Scientist: The target is an HPr domain-containing protein from Enterocloster: MIKSAFSASDNQTLYRNQMKLLIQTGCKYSCRVTVDLAGRRFNAKSMMHIGDIKAGDRFELLFDGEDEIRALEEYSRVLETD

The starting nanobody, numbered sequentially along its chain, is: ELQLVESGGGLVQAGGSLTVSCAASGDTLSRYDMGWSRQAPGKERELVAEILIDGSTDYADTVKGRFTISRDNAKNTLYLQMNSLKPEDTAMYYCAAAGLDSDNIYIKHWGQGTQVTVSG

Predicted structure:
């Protein structure tokens, strides 16, 4: 299991695109991807909780599975962590 | 567009079973991740079961082994089978659908809820 920190953009257009990419990127990988938002954890591959992440929020992604390193690398690229 | 109407709630004794239903209209529910959330008085809304577009399911620990989510795409209906009910399961149960609209914008739809009351 590995984890990294991410930020949701405070720009609404970028934020909406980031949330779309958060879900779509998880669908490419078999590893479990979990959002940790201020200590609350939920499935990153599920759209049921994605709206809990607000523009400007900081959160972590936790990856646990065979392809966890590739998943972390792609999430870092598509979410532009910094 | 998508409309969700819950039904099947009611009063049931502890240890009993109940099935709640969510009829979808205006769009097909197979295009959405679907879920059941519940809210008891004074509590936060809690997602208790979900079924994703690919058919995978997940449950809150408090209901795992007792609740089963399913969908019937031909009837455009989502179900929650609740077994071994406890007074703690008393809540308003809401059907939810989450997806991306035609502009790839996140959208979430809620029903109005159906009350489930479990008496001990």
């Amino acid at each position: 299991m590995i984890k990294s920190a991410f930020s949701a953009s405070d720009n609404q257009t970028l934020y909406r695109n980031q949330m779309k990419l958060l879900i779509q990127t998880g669908c490419k990988y078999s590893c479990r991807v979990t959002v940790d938002l201020a200590g609350r954890r939920f499935n990153a591959k599920s759209m049921m909780h994605i709206g809990d992440i607000k523009a400007g929020d900081r959160f972590e992604l936790l990856f646990d599975g065979e392809d966890e390193i590739r998943a972390l690398e792609e999430y870092s690229r598509v979410l532009e962590t910094d | 567009e998508l409309q969700l109407v819950e039904s099947g709630g009611g009063l049931v004794q502890a240890g009993g079973s109940l099935t709640v239903s969510c009829a979808a209209s205006g769009d097909t529910l197979s295009r959405y991740d679907m879920g059941w959330s519940r809210q008891a008085p004074g509590k936060e809304r809690e997602l208790v079961a979900e079924i994703l577009i690919d058919g995978s399911t997940d449950y809150a620990d408090t209901v795992k082994g007792r609740f089963t989510i399913s969908r019937d795409n031909a009837k455009n209906t989502l179900y929650l089978q609740m077994n071994s009910l406890k007074p703690e399961d008393t809540a308003m149960y809401y059907c939810a659908a989450a997806g991306l609209d035609s502009d790839n914008i996140y959208i979430k739809h809620w029903g109005q809820g159906t009350q489930v009351t479990v008496s001990g």

Colleague: All the structures and binding outcomes we discuss are model predictions, and none is a measurement.

Scientist: How does the mutant with L100D and I105Q in the binder's CDR3 fare?

Colleague: The pair is expected to hurt, so the starting design remains our reference. Binder L100 grazes target Q24 and M47, and I105 grazes target R16. The mutant cannot be placed reliably on the target. Losing hydrophobic side chains may matter, but neither substitution can be blamed alone.

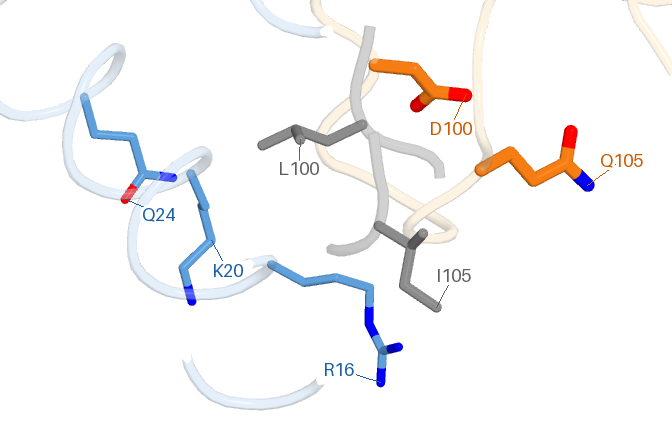
L100D and I105Q overlaid on the reference pose, with old side chains gray, new ones orange and target R16, K20 and Q24 blue. Throughout, dashed lines are the polar contacts of just the one model drawn; the discussion ignores those that don't recur across predictions.

Scientist: What about D103R, also in CDR3?

Colleague: It is predicted to be advantageous, and this mutant becomes the reference. Binder D103 has no consistent contact, while arginine just reaches target R16. Elsewhere, binder E50 gains a hydrogen bond to target N43. A glancing contact between like charges hardly explains the gain, which may be indirect.

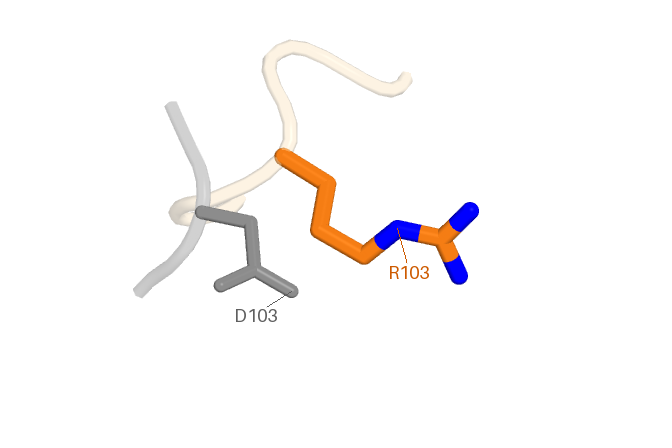
A close-up of D103R in the binder.

Scientist: And Y106N, further along that loop?

Colleague: The predicted effect is negative, so tyrosine stays. Its ring lies against target I50 and G51, whereas asparagine reaches only I50. Binder E50 also loses its packing against target M48. A small polar side chain probably covers this helical patch too poorly.

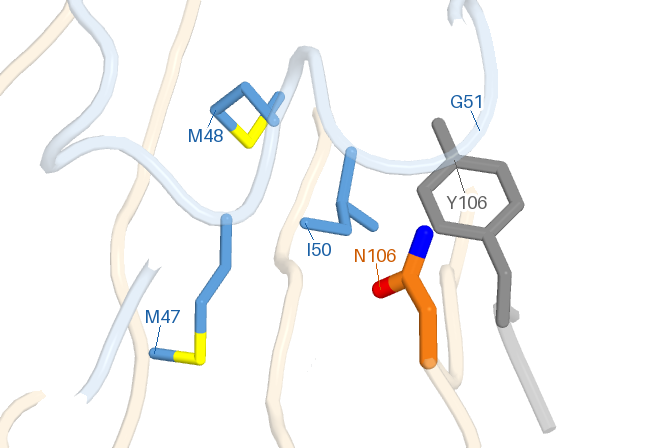
Y106N beside target M47, M48, I50 and G51.

Scientist: What does Y106W do there?

Colleague: It is expected to help greatly and joins the reference. Tryptophan keeps tyrosine's contacts with target I50 and G51, adds packing against H49 and forms a hydrogen bond to the M47 backbone. Its indole offers both a broader surface and an NH donor, which seems to suit this patch.

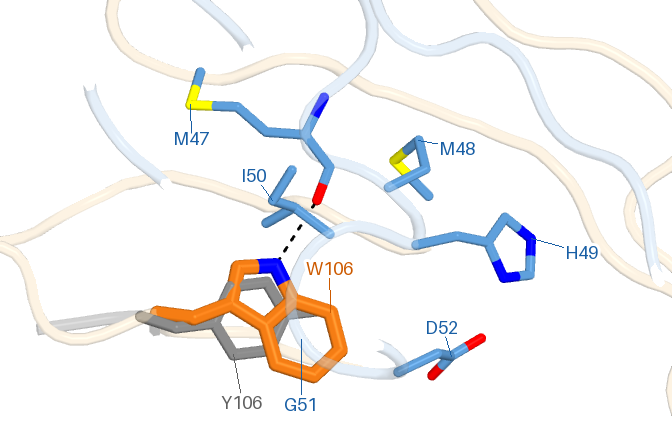
Y106W with target residues M47 through D52.

Scientist: Suppose G35V in CDR1 comes with N104V and W106M in CDR3.

Colleague: That is predicted to be very damaging, and the reference stands. Binder G35 lightly contacts target M48, N104 rests against target K20, and W106 makes the contacts just described. No dependable pose emerges for the mutant. Methionine lacks tryptophan's ring and donor, but either valine could contribute too.

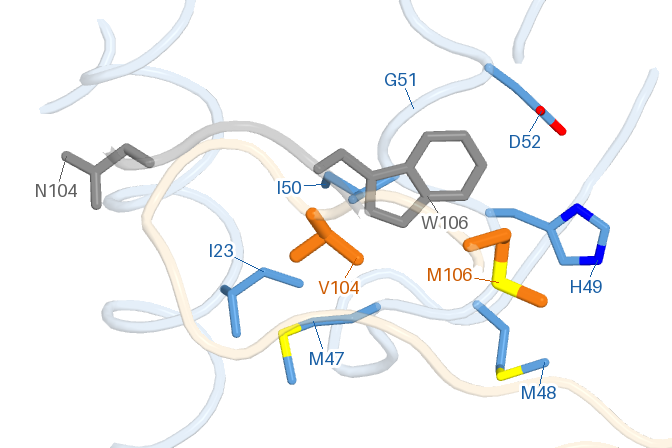
W106M and N104V overlaid on the reference pose, near target I23 and M47 through D52.

Scientist: How about M34L in CDR1, with A98N and I105Q in CDR3?

Colleague: The predicted effect is strongly negative, so none is kept. In the reference, binder M34 skims target M48, A98 sits against target M47 and M48, and I105 leans on target R16. The mutant's placement is uncertain. Asparagine may be too large or polar beside the methionines, though its effect is not isolated.

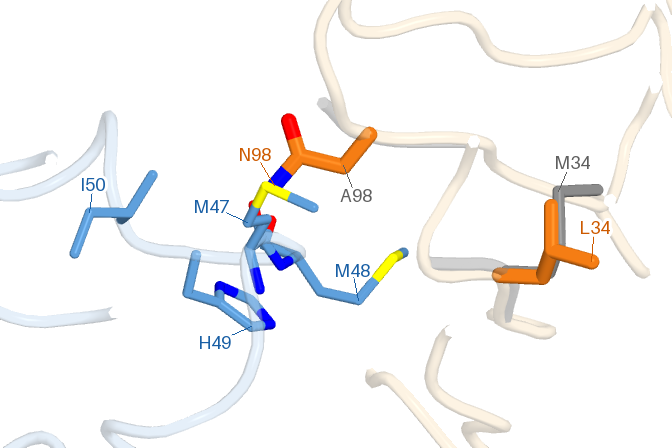
A98N and M34L overlaid on the reference pose, with target M47 through I50.

Scientist: What happens with D58E in CDR2?

Colleague: It is expected to hurt badly, and aspartate stays. Both acids form a salt bridge with target R32. The longer glutamate also packs against target N43 and hydrogen-bonds to it, while binder I105 loses its packing against target R16. These contacts do not explain so large a setback.

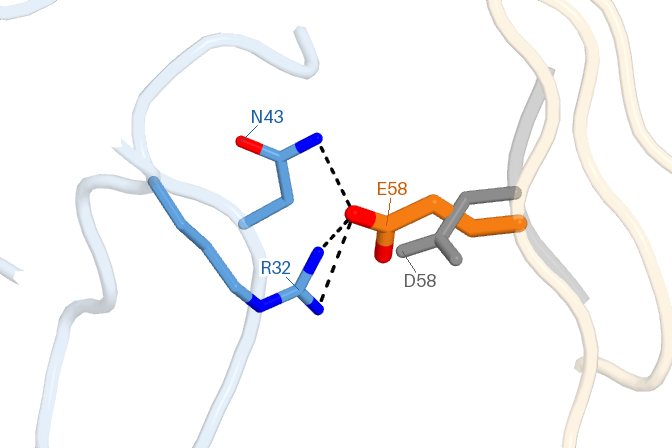
D58E alongside target R32 and N43.

Scientist: Back in CDR3, what comes of L100F with N104G?

Colleague: Together they are predicted to be advantageous, and both enter the reference. Binder L100 packs against target K20, while phenylalanine extends to M19 and M47 as well. Binder N104 also lies against K20, but glycine only brushes target R16 and K20. An aromatic ring suits methionines and lysine's hydrocarbon stem, and glycine may give it room, but the credit belongs to the pair.

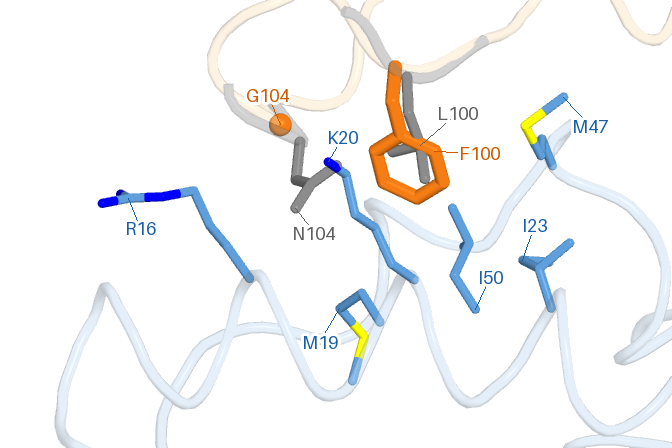
L100F and N104G among target R16, M19, K20, I23, M47 and I50.

Scientist: And G35K alone in CDR1?

Colleague: Its predicted effect is strongly negative, so glycine remains. Lysine presses against target M48, which glycine only grazes. However, binder framework residue L47 loses its packing against M48, binder E50 its hydrogen bond to target N43, and binder L52 its packing against target K45. The added bulk probably shifts the surrounding interface.

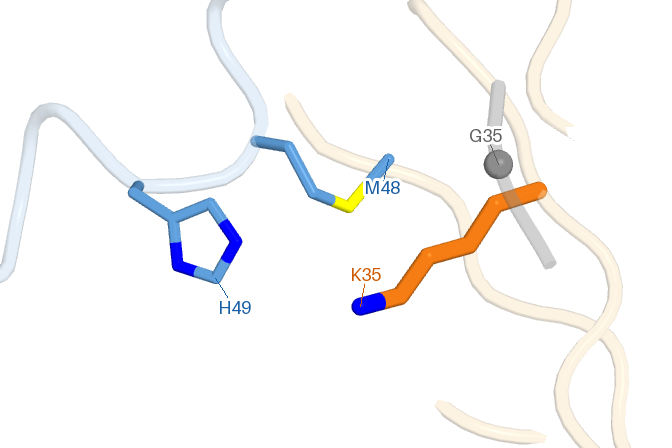
G35K next to target M48 and H49.

Scientist: How does K108Y in CDR3 compare with the reference?

Colleague: It is predicted to be highly damaging and is dropped. Binder K108 lies along target M48 and hydrogen-bonds to its backbone, whereas the mutant has no trustworthy pose. A rigid ring may be unable to reproduce what lysine's flexible stem and amino group provide.

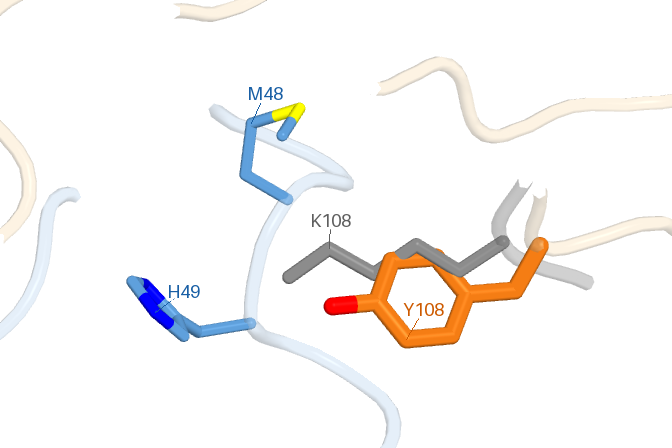
K108Y overlaid on the reference pose, beside target M48 and H49.

Scientist: What if M34L in CDR1 is paired with W106Y in CDR3?

Colleague: That is expected to hurt considerably, leaving the reference unchanged. Either residue at binder position 34 scarcely meets target M48. Tyrosine hydrogen-bonds to the backbones of target M47 and M48 and packs against M47, I50 and G51, but lacks tryptophan's H49 contact. Binder E50 and L52 also lose their respective contacts with target N43 and K45. Given the earlier single substitution, losing tryptophan is the likelier cause.

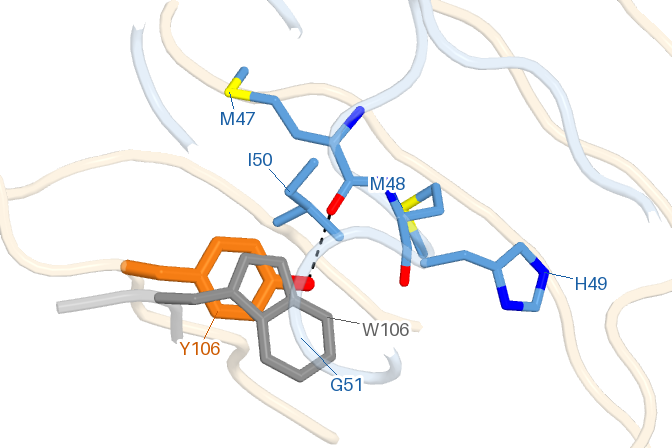
W106Y with target residues M47 through G51.

Scientist: Take E50V and I53V in CDR2, plus R103T in CDR3.

Colleague: This set is predicted to be severely damaging and is not carried forward. Binder E50 hydrogen-bonds to target N43 and S46 and rests against M48. Binder I53 only skims target M47, and R103 now has no stable contact. The mutant cannot be positioned with confidence. Valine cannot make glutamate's side-chain hydrogen bonds, a plausible but unisolated cause.

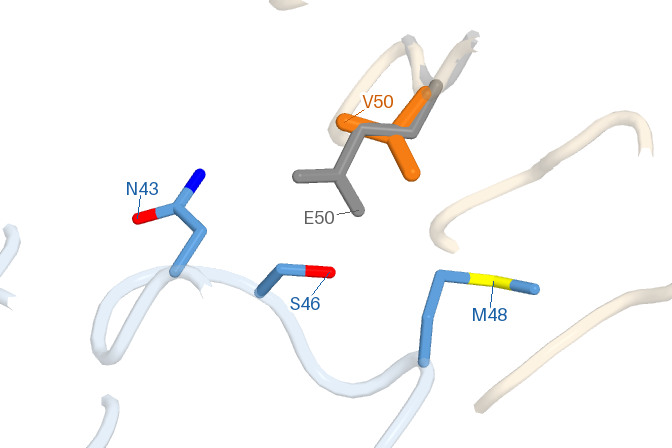
E50V overlaid on the reference pose, near target N43, S46 and M48.

Scientist: What about A98V, G104S and I105R, all in CDR3?

Colleague: The predicted effect is large and negative, so the reference holds. Valine keeps alanine's contacts with target M47 and M48. Where the old residues make only light contact, serine hydrogen-bonds to target K20 and arginine packs against target R16. Yet binder E50 loses its bond to target N43, binder D58 its salt bridge to target R32, and binder K108 its packing against target M48. The local gains may come at the expense of the overall fit.

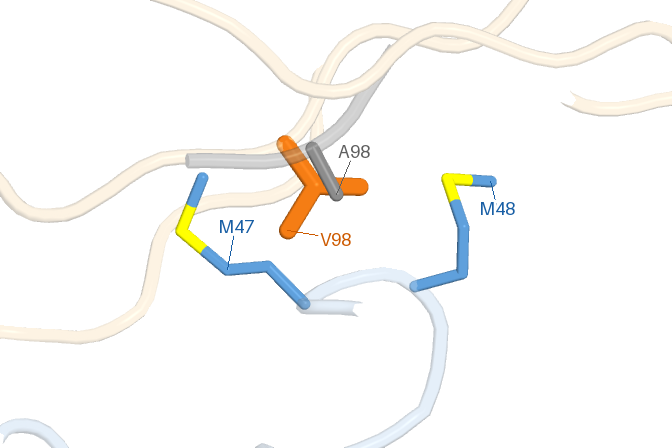
A98V beside target M47 and M48.

Scientist: And L52Q in CDR2, with R103Q and K108I in CDR3?

Colleague: They are expected to hurt a great deal, and none is adopted. Binder L52 rests against target K45 and S46, R103 has no regular partner, and K108 engages target M48. The mutant's pose is unresolved. Isoleucine lacks lysine's hydrogen-bonding tip, which fits the K108Y result, though the other substitutions may share the blame.

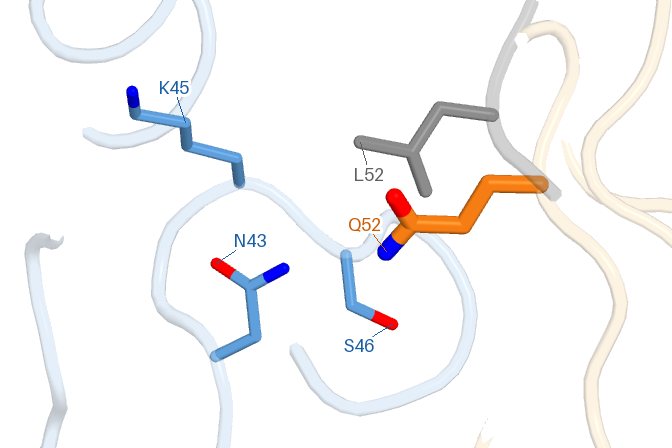
L52Q with target N43, K45 and S46.

Scientist: What does G35R do in CDR1?

Colleague: It is predicted to be very damaging, so glycine is retained. With no reliable pose, I cannot say what replaces glycine's faint contact with target M48. As with lysine, there may be too little room.

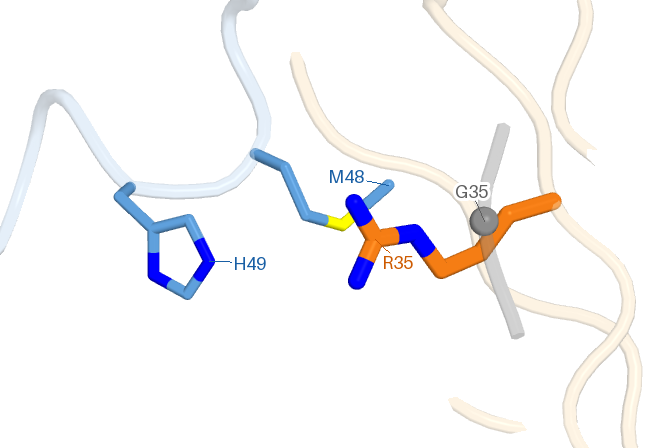
G35R near target M48 and H49.

Scientist: How does G99F in CDR3 turn out?

Colleague: The predicted effect is sharply negative, and the reference stays. Both glycine and phenylalanine merely graze target M47, so the contacts offer no explanation. A bulky ring might disturb the loop's shape.

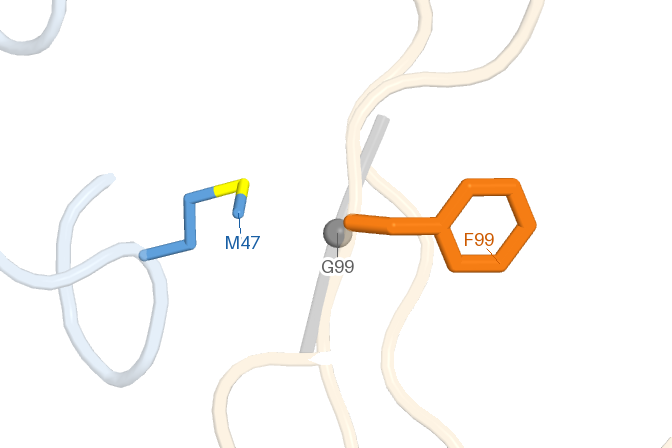
G99F alongside target M47.

Scientist: Consider M34L in CDR1, D54S in CDR2 and G99A in CDR3.

Colleague: This combination is expected to help and becomes the reference. Before and after, binder position 34 brushes target M48, position 54 has no persistent contact, and position 99 brushes target M47. The contacts do not account for the gain. Loop shape might, but no single substitution can take the credit.

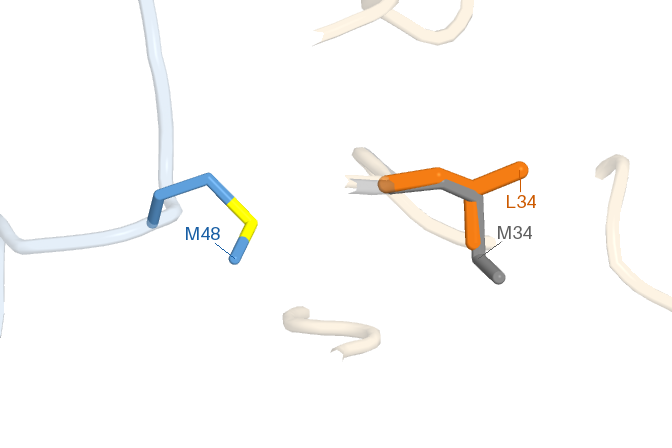
M34L next to target M48.

Scientist: And G35I in CDR1?

Colleague: It is expected to hurt severely and is discarded. Binder G35 sits just within reach of target M48, and the mutant yields no credible pose. Since hydrophobic isoleucine fares poorly, as do lysine and arginine, size is a likelier problem than charge.

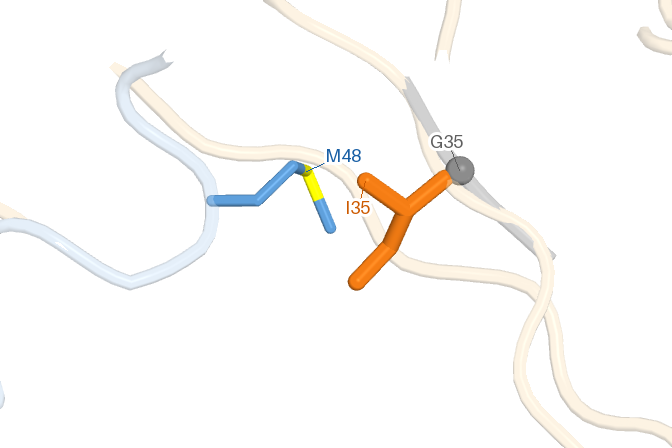
G35I overlaid on the reference pose, with target M48.

Scientist: Which design is best overall?

Colleague: The one carrying M34L, D54S, G99A, L100F, D103R, N104G and Y106W, whose combined predicted effect is strongly positive relative to the start: ELQLVESGGGLVQAGGSLTVSCAASGDTLSRYDLGWSRQAPGKERELVAEILISGSTDYADTVKGRFTISRDNAKNTLYLQMNSLKPEDTAMYYCAAAAFDSRGIWIKHWGQGTQVTVSG

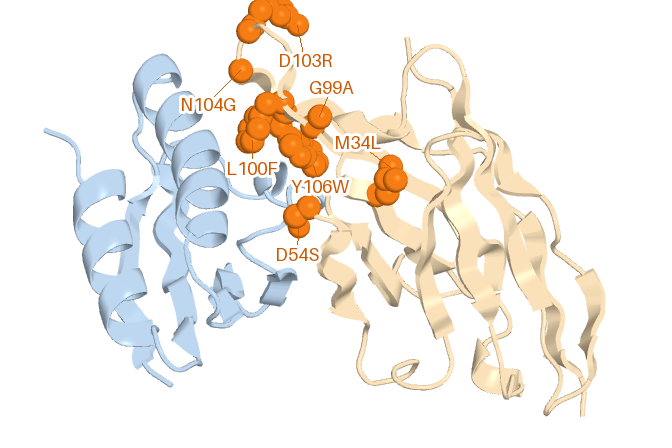
The whole final complex, with the target pale blue, the binder pale orange and side chains that differ from the start as orange spheres.

Scientist: So what does this target want from a binder?

Colleague: The predictions favor a close fit around target M47 and M48. In the confidently modelled final interface, binder L47 packs against M48 and the small A98 against both. Binder D33 and W106 hydrogen-bond to the M47 backbone, and K108 to that of M48.

Aromatic rings are favored beside this core. Tryptophan at binder position 106, the best-supported choice, covers target H49, I50 and G51. Binder F100, introduced with G104, spans target M19, K20, I23, M47 and I50. In CDR2, the predictions favor keeping E50 for hydrogen bonds to target N43 and S46, L52 for packing against target K45 and S46, and the short acid D58 opposite target R32.

They disfavor bulk at binder position 35, phenylalanine at 99, lengthening D58, and replacing W106 or K108. They also caution against gaining a local contact while losing established ones elsewhere.